A phenylalanine projects from a helix of bacterial flavodoxin, a small electron-transfer protein, and meets several side chains of a 68-residue, three-helix minibinder. Here that binder is mutated step by step, and each new design is compared with the best so far, the working design. All structures and binding effects are computed rather than measured.

Target: MKTAIVYYSLNGNTEQTANKIAEKIGADLIPVRPVKAYPDTGFAKLFWGGKSVVMGEKPKLQSYTFDADKYDLIIFGSPVWANTIAPPLRTFIVENLSALKGKKFAGITCFTAGGGDKALAKLKGYLGIDSLVAELFLADPKDKPDPANEQKISEFCEKIK

Starting binder: GLLAILEFIYLYGLNQADSPKEIKKIKITFEIALELYEEKFGDDDDPSEEEEEEFVEELEEKLEEEFE

A model of the two together, with the target as the first chain:
């Protein structure tokens, strides 16, 4: 099964997770990056991140290549921002919505204080689907390593093989 | 508007807080934010994005002084 991992990462937690899964299952990595980067520190992080969610932003993305016909399964990876997926992935979904129809989907969320289930519910709504093949929820996996995360990753990979 | 964004961030921050110390910091942060807002904009709830950028920068300076 040909698989892509489409992901956005602010501070590397989602990127590290995406890389580990791509190695385990042989998936292509498709990083999504906004042209204007979101701040990662201070009150600015809270303000601009919160504004983007409240305003429903779809930021302009840096160039990327995505040939949907190559893939049967698309895995979305995102940090959790205010109980939803990060805005750059909203732009990706809008730009590719017709090409994403009929695909299978899985979801990865990385968070500090929960909300991954709500974020993946939003993802399903944006995609117009009822279910994900698999869901992965990790608390700061790069910044606060936890041996239990390897088991969670392995179980996720078994569900999508 | 800016006030609605600040209110959202404040309520979201309080909901996610894990300790009394964190709650106190959030409350102090938003007291300072509202005071600065009044100084810069008064009742104007529609500052430009450039004015928002200035507001955030000034607020961060005040917070650094408060929480050193």
């Amino acid at each position: 099964m040909k698989t892509a991992i489409v992901y956005y990462s602010l501070n590397g937690n989602t990127e590290q997770t995406a890389n580990k899964i791509a190695e385990k299952i042989g998936a292509d990595l498709i990083p999504v990056r906004p042209v204007k980067a979101y701040p990662d520190t201070g009150f600015a992080k809270l303000f601009w991140g919160g504004k983007s969610v409240v305003m429903g932003e779809k930021p302009k993305l840096q160039s990327y290549t995505f040939d949907a016909d190559k893939y049967d399964l698309i895995i979305f990876g995102s940090p959790v921002w205010a109980n939803t997926i990060a805005p750059p992935l909203r732009t990706f979904i809008v730009e590719n919505l017709s090409a994403l129809k009929g695909k299978k989907f899985a979801g990865i969320t990385c968070f500090t204080a929960g909300g991954g289930d709500k974020a993946l519910a939003k993802l399903k709504g944006y995609l117009g689907i009822d279910s994900l093949v698999a869901e992965l929820f990790l608390a700061d996996p790069k910044d606060k390593p936890d041996p239990a995360n390897e088991q969670k990753i392995s179980e996720f990979c078994e569900k999508i093989k | 508007g800016l006030l609605a964004i600040l209110e959202f961030i404040y309520l979201y921050g309080l909901n996610q807080a894990d300790s009394p110390k964190e709650i106190k910091k959030i409350k102090i942060t938003f007291e300072i934010a509202l005071e600065l807002y009044e100084e810069k904009f008064g009742d104007d709830d529609d500052p430009s994005e450039e004015e928002e950028e200035e507001f955030v920068e000034e607020l961060e300076e005040k917070l650094e002084e408060e929480f050193e």

The phenylalanine is target F43, which lies against binder helices 2 and 3. Binder helix 1 covers target F47 and reaches a loop at A82.

## Design 1: L59Y

Predicted binding is weaker with L59Y. Binder L59, on helix 3, rests against target F43. Tyrosine may be too bulky there, but the variant cannot be placed reliably, so its contacts are unknown.

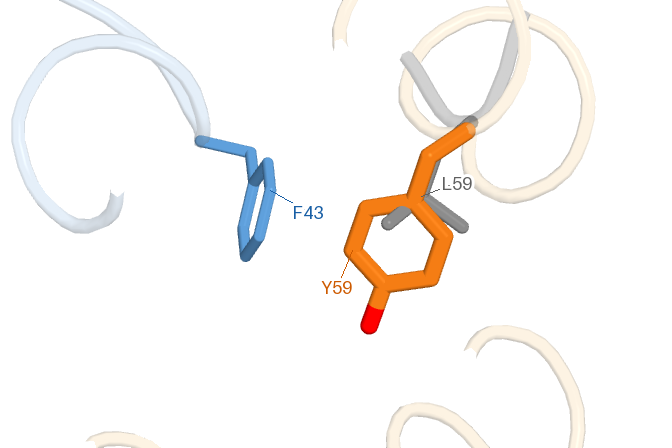
L59Y beside target F43, with the old side chain gray, the new one orange and the target blue. Dashes in these pictures mark polar contacts in a single prediction; the text goes by what most predictions agree on, which may be fewer bonds.

## Design 2: Y12W

Y12W raises predicted affinity and enters the working design. On binder helix 1, tyrosine touches target A82 and hydrogen bonds to its backbone. Tryptophan gives up that bond but spreads across target L46, G50, W81 and A82. In this setting, broader coverage seems to outweigh the lost bond.

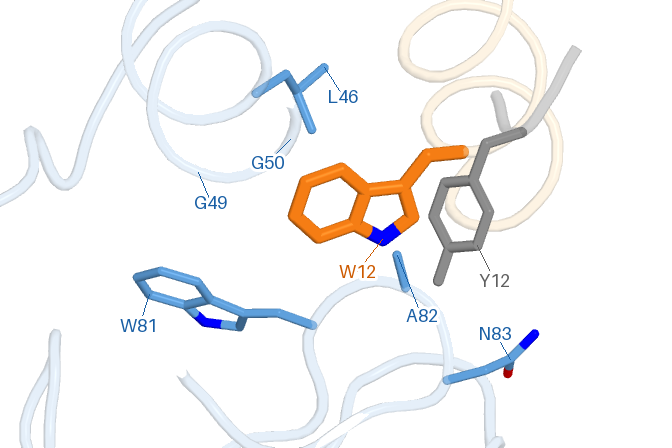
Y12W among target L46, G49, G50, W81, A82 and N83.

## Design 3: N15Q+L59I

N15Q+L59I is superior by the score, and both mutations stay. The longer glutamine on helix 1 grazes target N83 as well as A113, while isoleucine keeps leucine's contact with target F43. Binder F55 gains target F47, and binder E49 leaves target W48. Neither mutation can be credited alone.

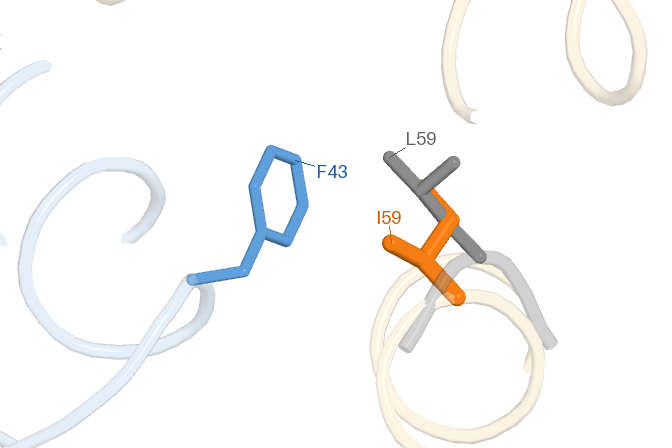
L59I next to target F43.

## Design 4: E52L

Predicted affinity hardly moves with E52L, which is set aside. Binder E52, on helix 3, touches target F47 and forms a salt bridge with K51. Leucine touches both without the charge, so nonpolar contact may roughly repay the lost bridge.

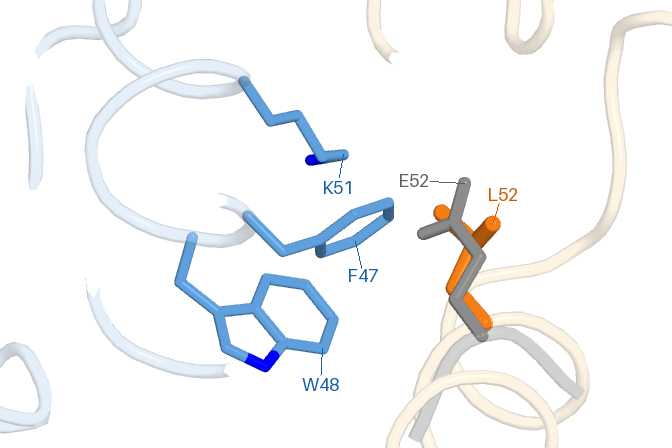
E52L with target F47, W48 and K51.

## Design 5: W12Y+E52L

W12Y+E52L gives weaker predicted binding and is dropped. Tyrosine keeps target L46 and A82 but loses G49, G50 and W81, and leucine again removes the salt bridge. Binder F8 and I9 also lose target G50. Since E52L alone is neutral, the smaller ring is the likelier cause in this background.

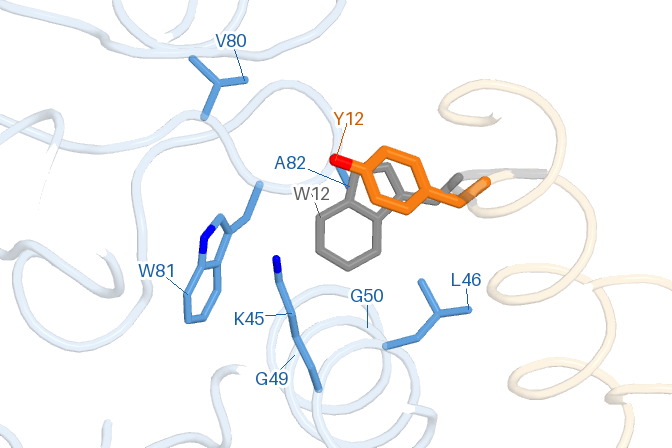
W12Y facing target K45, L46, G49, G50, W81 and A82.

## Design 6: L6F+E49V

L6F+E49V is level by the score, so neither is kept. On helix 1, phenylalanine meets target F47 just as leucine does. On helix 3, valine exchanges a salt bridge to target K36 for a faint touch on W48. The bridge may be dispensable, or the effects may cancel.

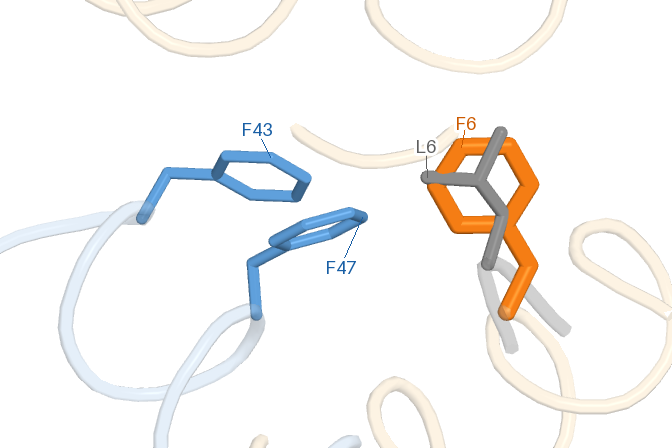
L6F near target F43 and F47.

## Design 7: Q16E

Predicted binding is stronger with Q16E, which carries forward. On helix 1, glutamine only skims target K45, L46, T112 and A113, and glutamate skims just the last two. These contacts do not explain the gain, though attraction to the positive target K45 is plausible.

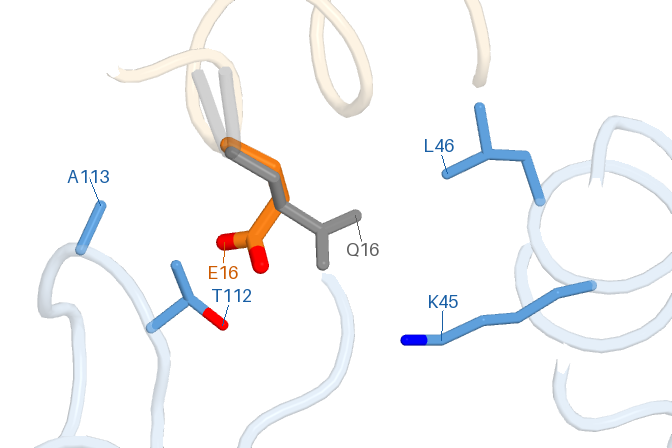
Q16E with target K45, L46, T112 and A113.

## Design 8: K27E

K27E leaves predicted affinity about the same and is not adopted. Neither side chain at this helix 2 position keeps in contact with the target, which probably explains why reversing the charge matters little.

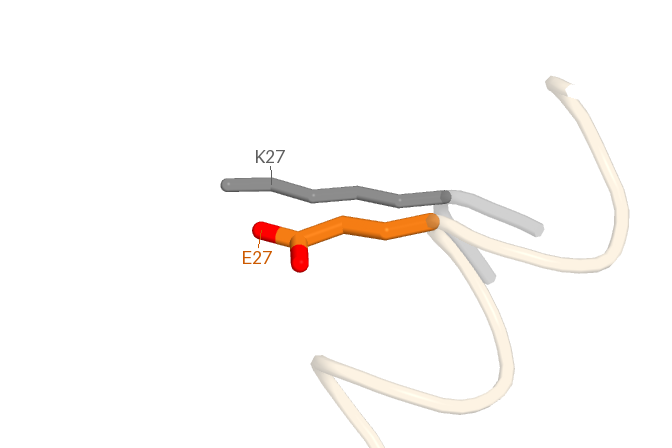
K27E, with no target residue close enough to draw.

## Design 9: E61R

With E61R, predicted binding is essentially unchanged, and glutamate stays. This charge reversal is on helix 3, where neither residue makes a lasting contact with flavodoxin.

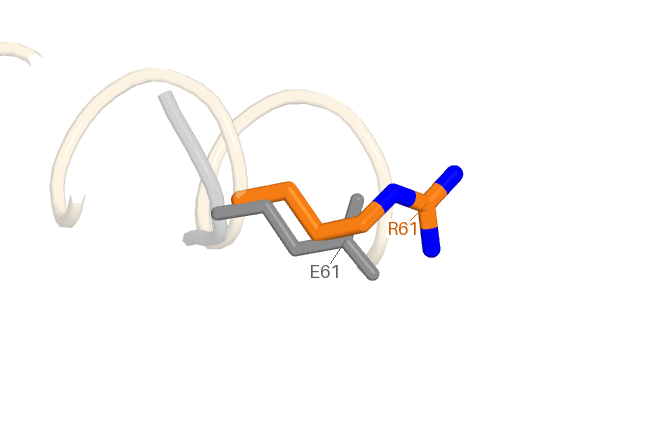
E61R, with no target residue in range.

## Design 10: A33I+I59L

Predicted affinity is far lower for A33I+I59L, and the pair is discarded. Both positions touch target F43 before and after, but binder T29 and F30 lose that ring as binder L63 gains it. The larger isoleucine at 33 may push helix 2 away, although reverting position 59 could share the blame.

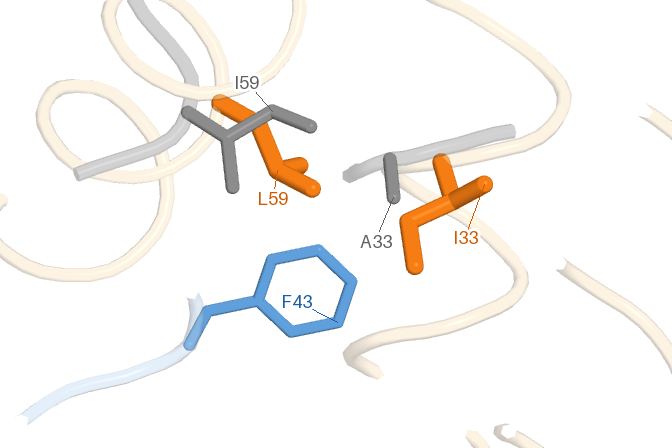
A33I+I59L around target F43.

## Design 11: F30P+E60Y

F30P+E60Y is far inferior by the score and is rejected. Binder F30 leans on target F43, and binder E60 hydrogen bonds to the backbone of target F43 and A44. The variant's placement is too uncertain to read. Proline may disrupt helix 2, and tyrosine lacks the carboxylate suited to those backbone bonds.

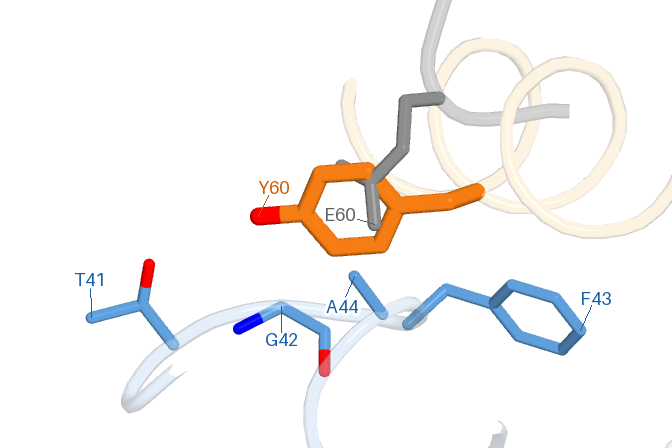
E60Y, laid onto the earlier design's pose, beside target T41, G42, F43 and A44.

## Design 12: V56L

V56L makes predicted binding much weaker, so valine remains. From helix 3, it nestles among target F43, A44, F47 and W48. Leucine loses target A44, and binder A33 parts from target F43. The hollow appears to fit compact, branched valine too closely to take a longer side chain.

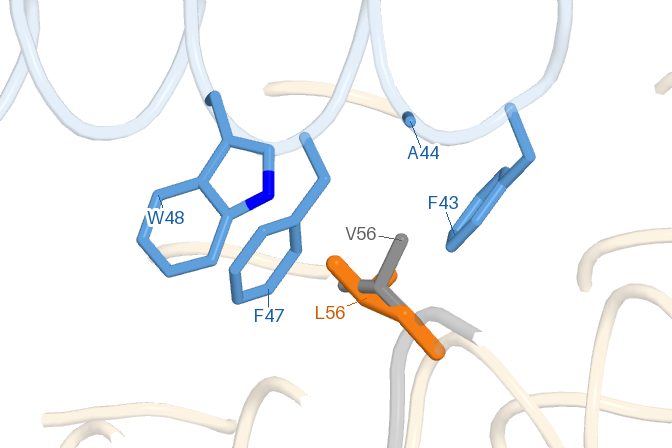
V56L among target F43, A44, F47 and W48.

## Design 13: L63I

L63I roughly ties by the score and is left out. Both isomers only brush target F43 from helix 3, so their branching probably matters little.

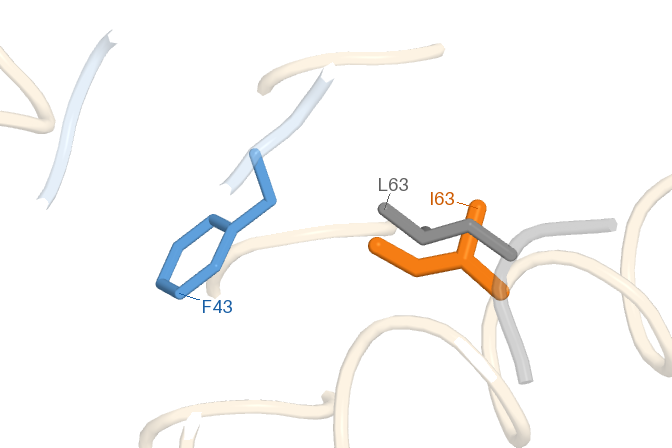
L63I near target F43.

## Design 14: E53I

Predicted affinity holds steady with E53I, and the working design stands. Isoleucine preserves this helix 3 position's contact with target W48 but loses the salt bridge to K36, suggesting that the bridge adds little.

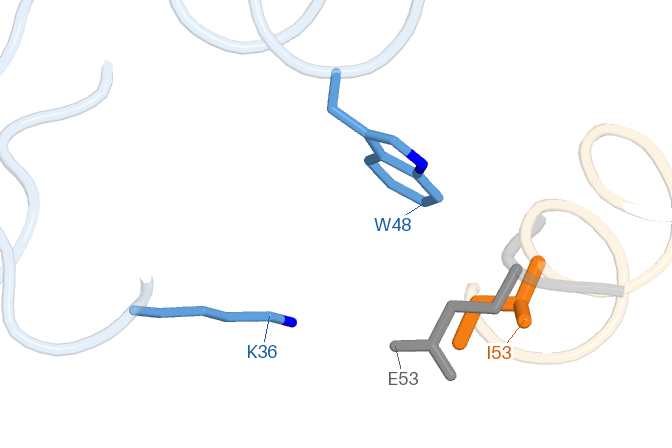
E53I with target K36 and W48.

## Design 15: I9A

I9A brings higher predicted affinity and is kept. On helix 1, isoleucine touches target F43, L46, F47 and G50, whereas alanine reaches only L46. Yet binder I5, L6 and W12 gain target V54, F43 and K45, respectively. The small side chain may let the helix settle better, even though helix 3 loses a salt bridge to target K36 and a hydrogen bond to target F43.

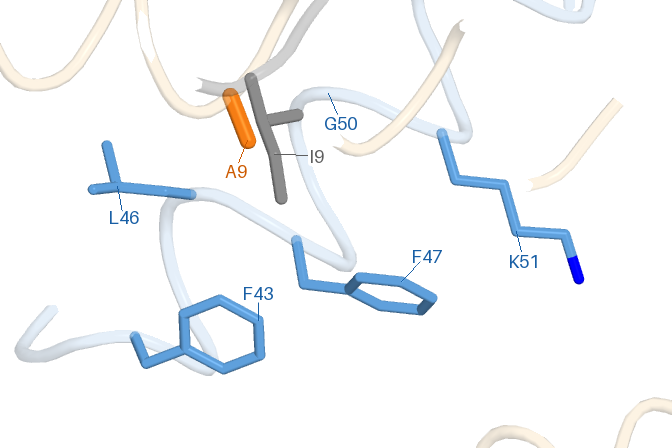
I9A facing target F43, L46, F47, G50 and K51.

## Design 16: T29F+E60F

Predicted binding is far weaker with T29F+E60F, and neither is retained. Both new rings reach target F43, but binder L6 and F30 lose it, and position 60 no longer hydrogen bonds to the backbone of target A44. Crowding, the lost bond or both may be responsible.

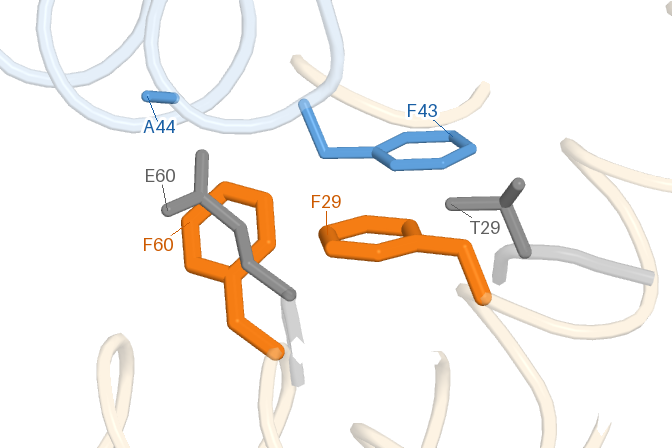
T29F+E60F beside target F43 and A44.

## Design 17: W12Y+Y37K

W12Y+Y37K is superior by the score and becomes the working design. Tyrosine loses target G50 and A82, keeps K45, L46, G49 and W81, and adds a hydrogen bond to W81. Binder Q15 gains hydrogen bonds to the backbone of target N83 and A113. Position 37, on helix 2, has no stable target contact either way.

W12Y was part of a loss in design 5, so the intervening Q16E and I9A may have changed which ring fits. An indirect effect of Y37K is also possible.

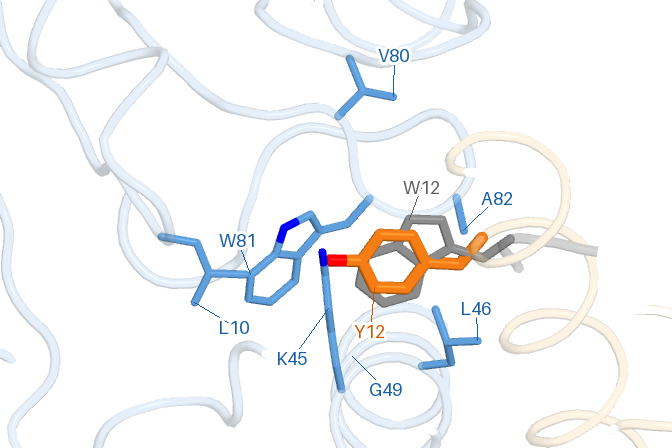
W12Y among target L10, K45, L46, G49, V80, W81 and A82.

## What this target wants

Design 17 is the best overall, with a confidently modelled interface and far stronger predicted binding than the start. It carries I9A+N15Q+Q16E+Y37K+L59I.

Final binder: GLLAILEFAYLYGLQEADSPKEIKKIKITFEIALELKEEKFGDDDDPSEEEEEEFVEEIEEKLEEEFE

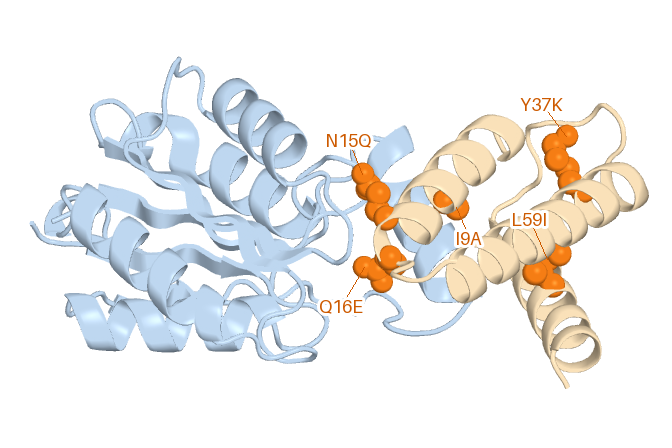
The final complex, with the target pale blue, the binder pale orange and side chains that differ from the start as orange spheres.

The predictions favor a closely fitted nonpolar surface around target F43, F47 and W48. Valine at binder position 56 touches all three. Binder T29, F30, A33 and I59 surround target F43, while binder L2, I5, L6 and F55 cover target F47. Helix 1 does best with a small residue at 9 and an aromatic at 12, where the choice of tyrosine or tryptophan appears to depend on context.

The favored polar side chains are binder Q15, hydrogen bonded to target N83; binder E16, which ends up in a salt bridge with target K45; and binder E60, bonded to the backbone of target A44. Salt bridges to target K36 and K51 seem replaceable. The predictions argue against proline in helix 2 and, most consistently, against added bulk near target F43: every design that enlarges binder position 29, 33, 56, 59 or 60, alone or alongside another mutation, has weaker predicted binding.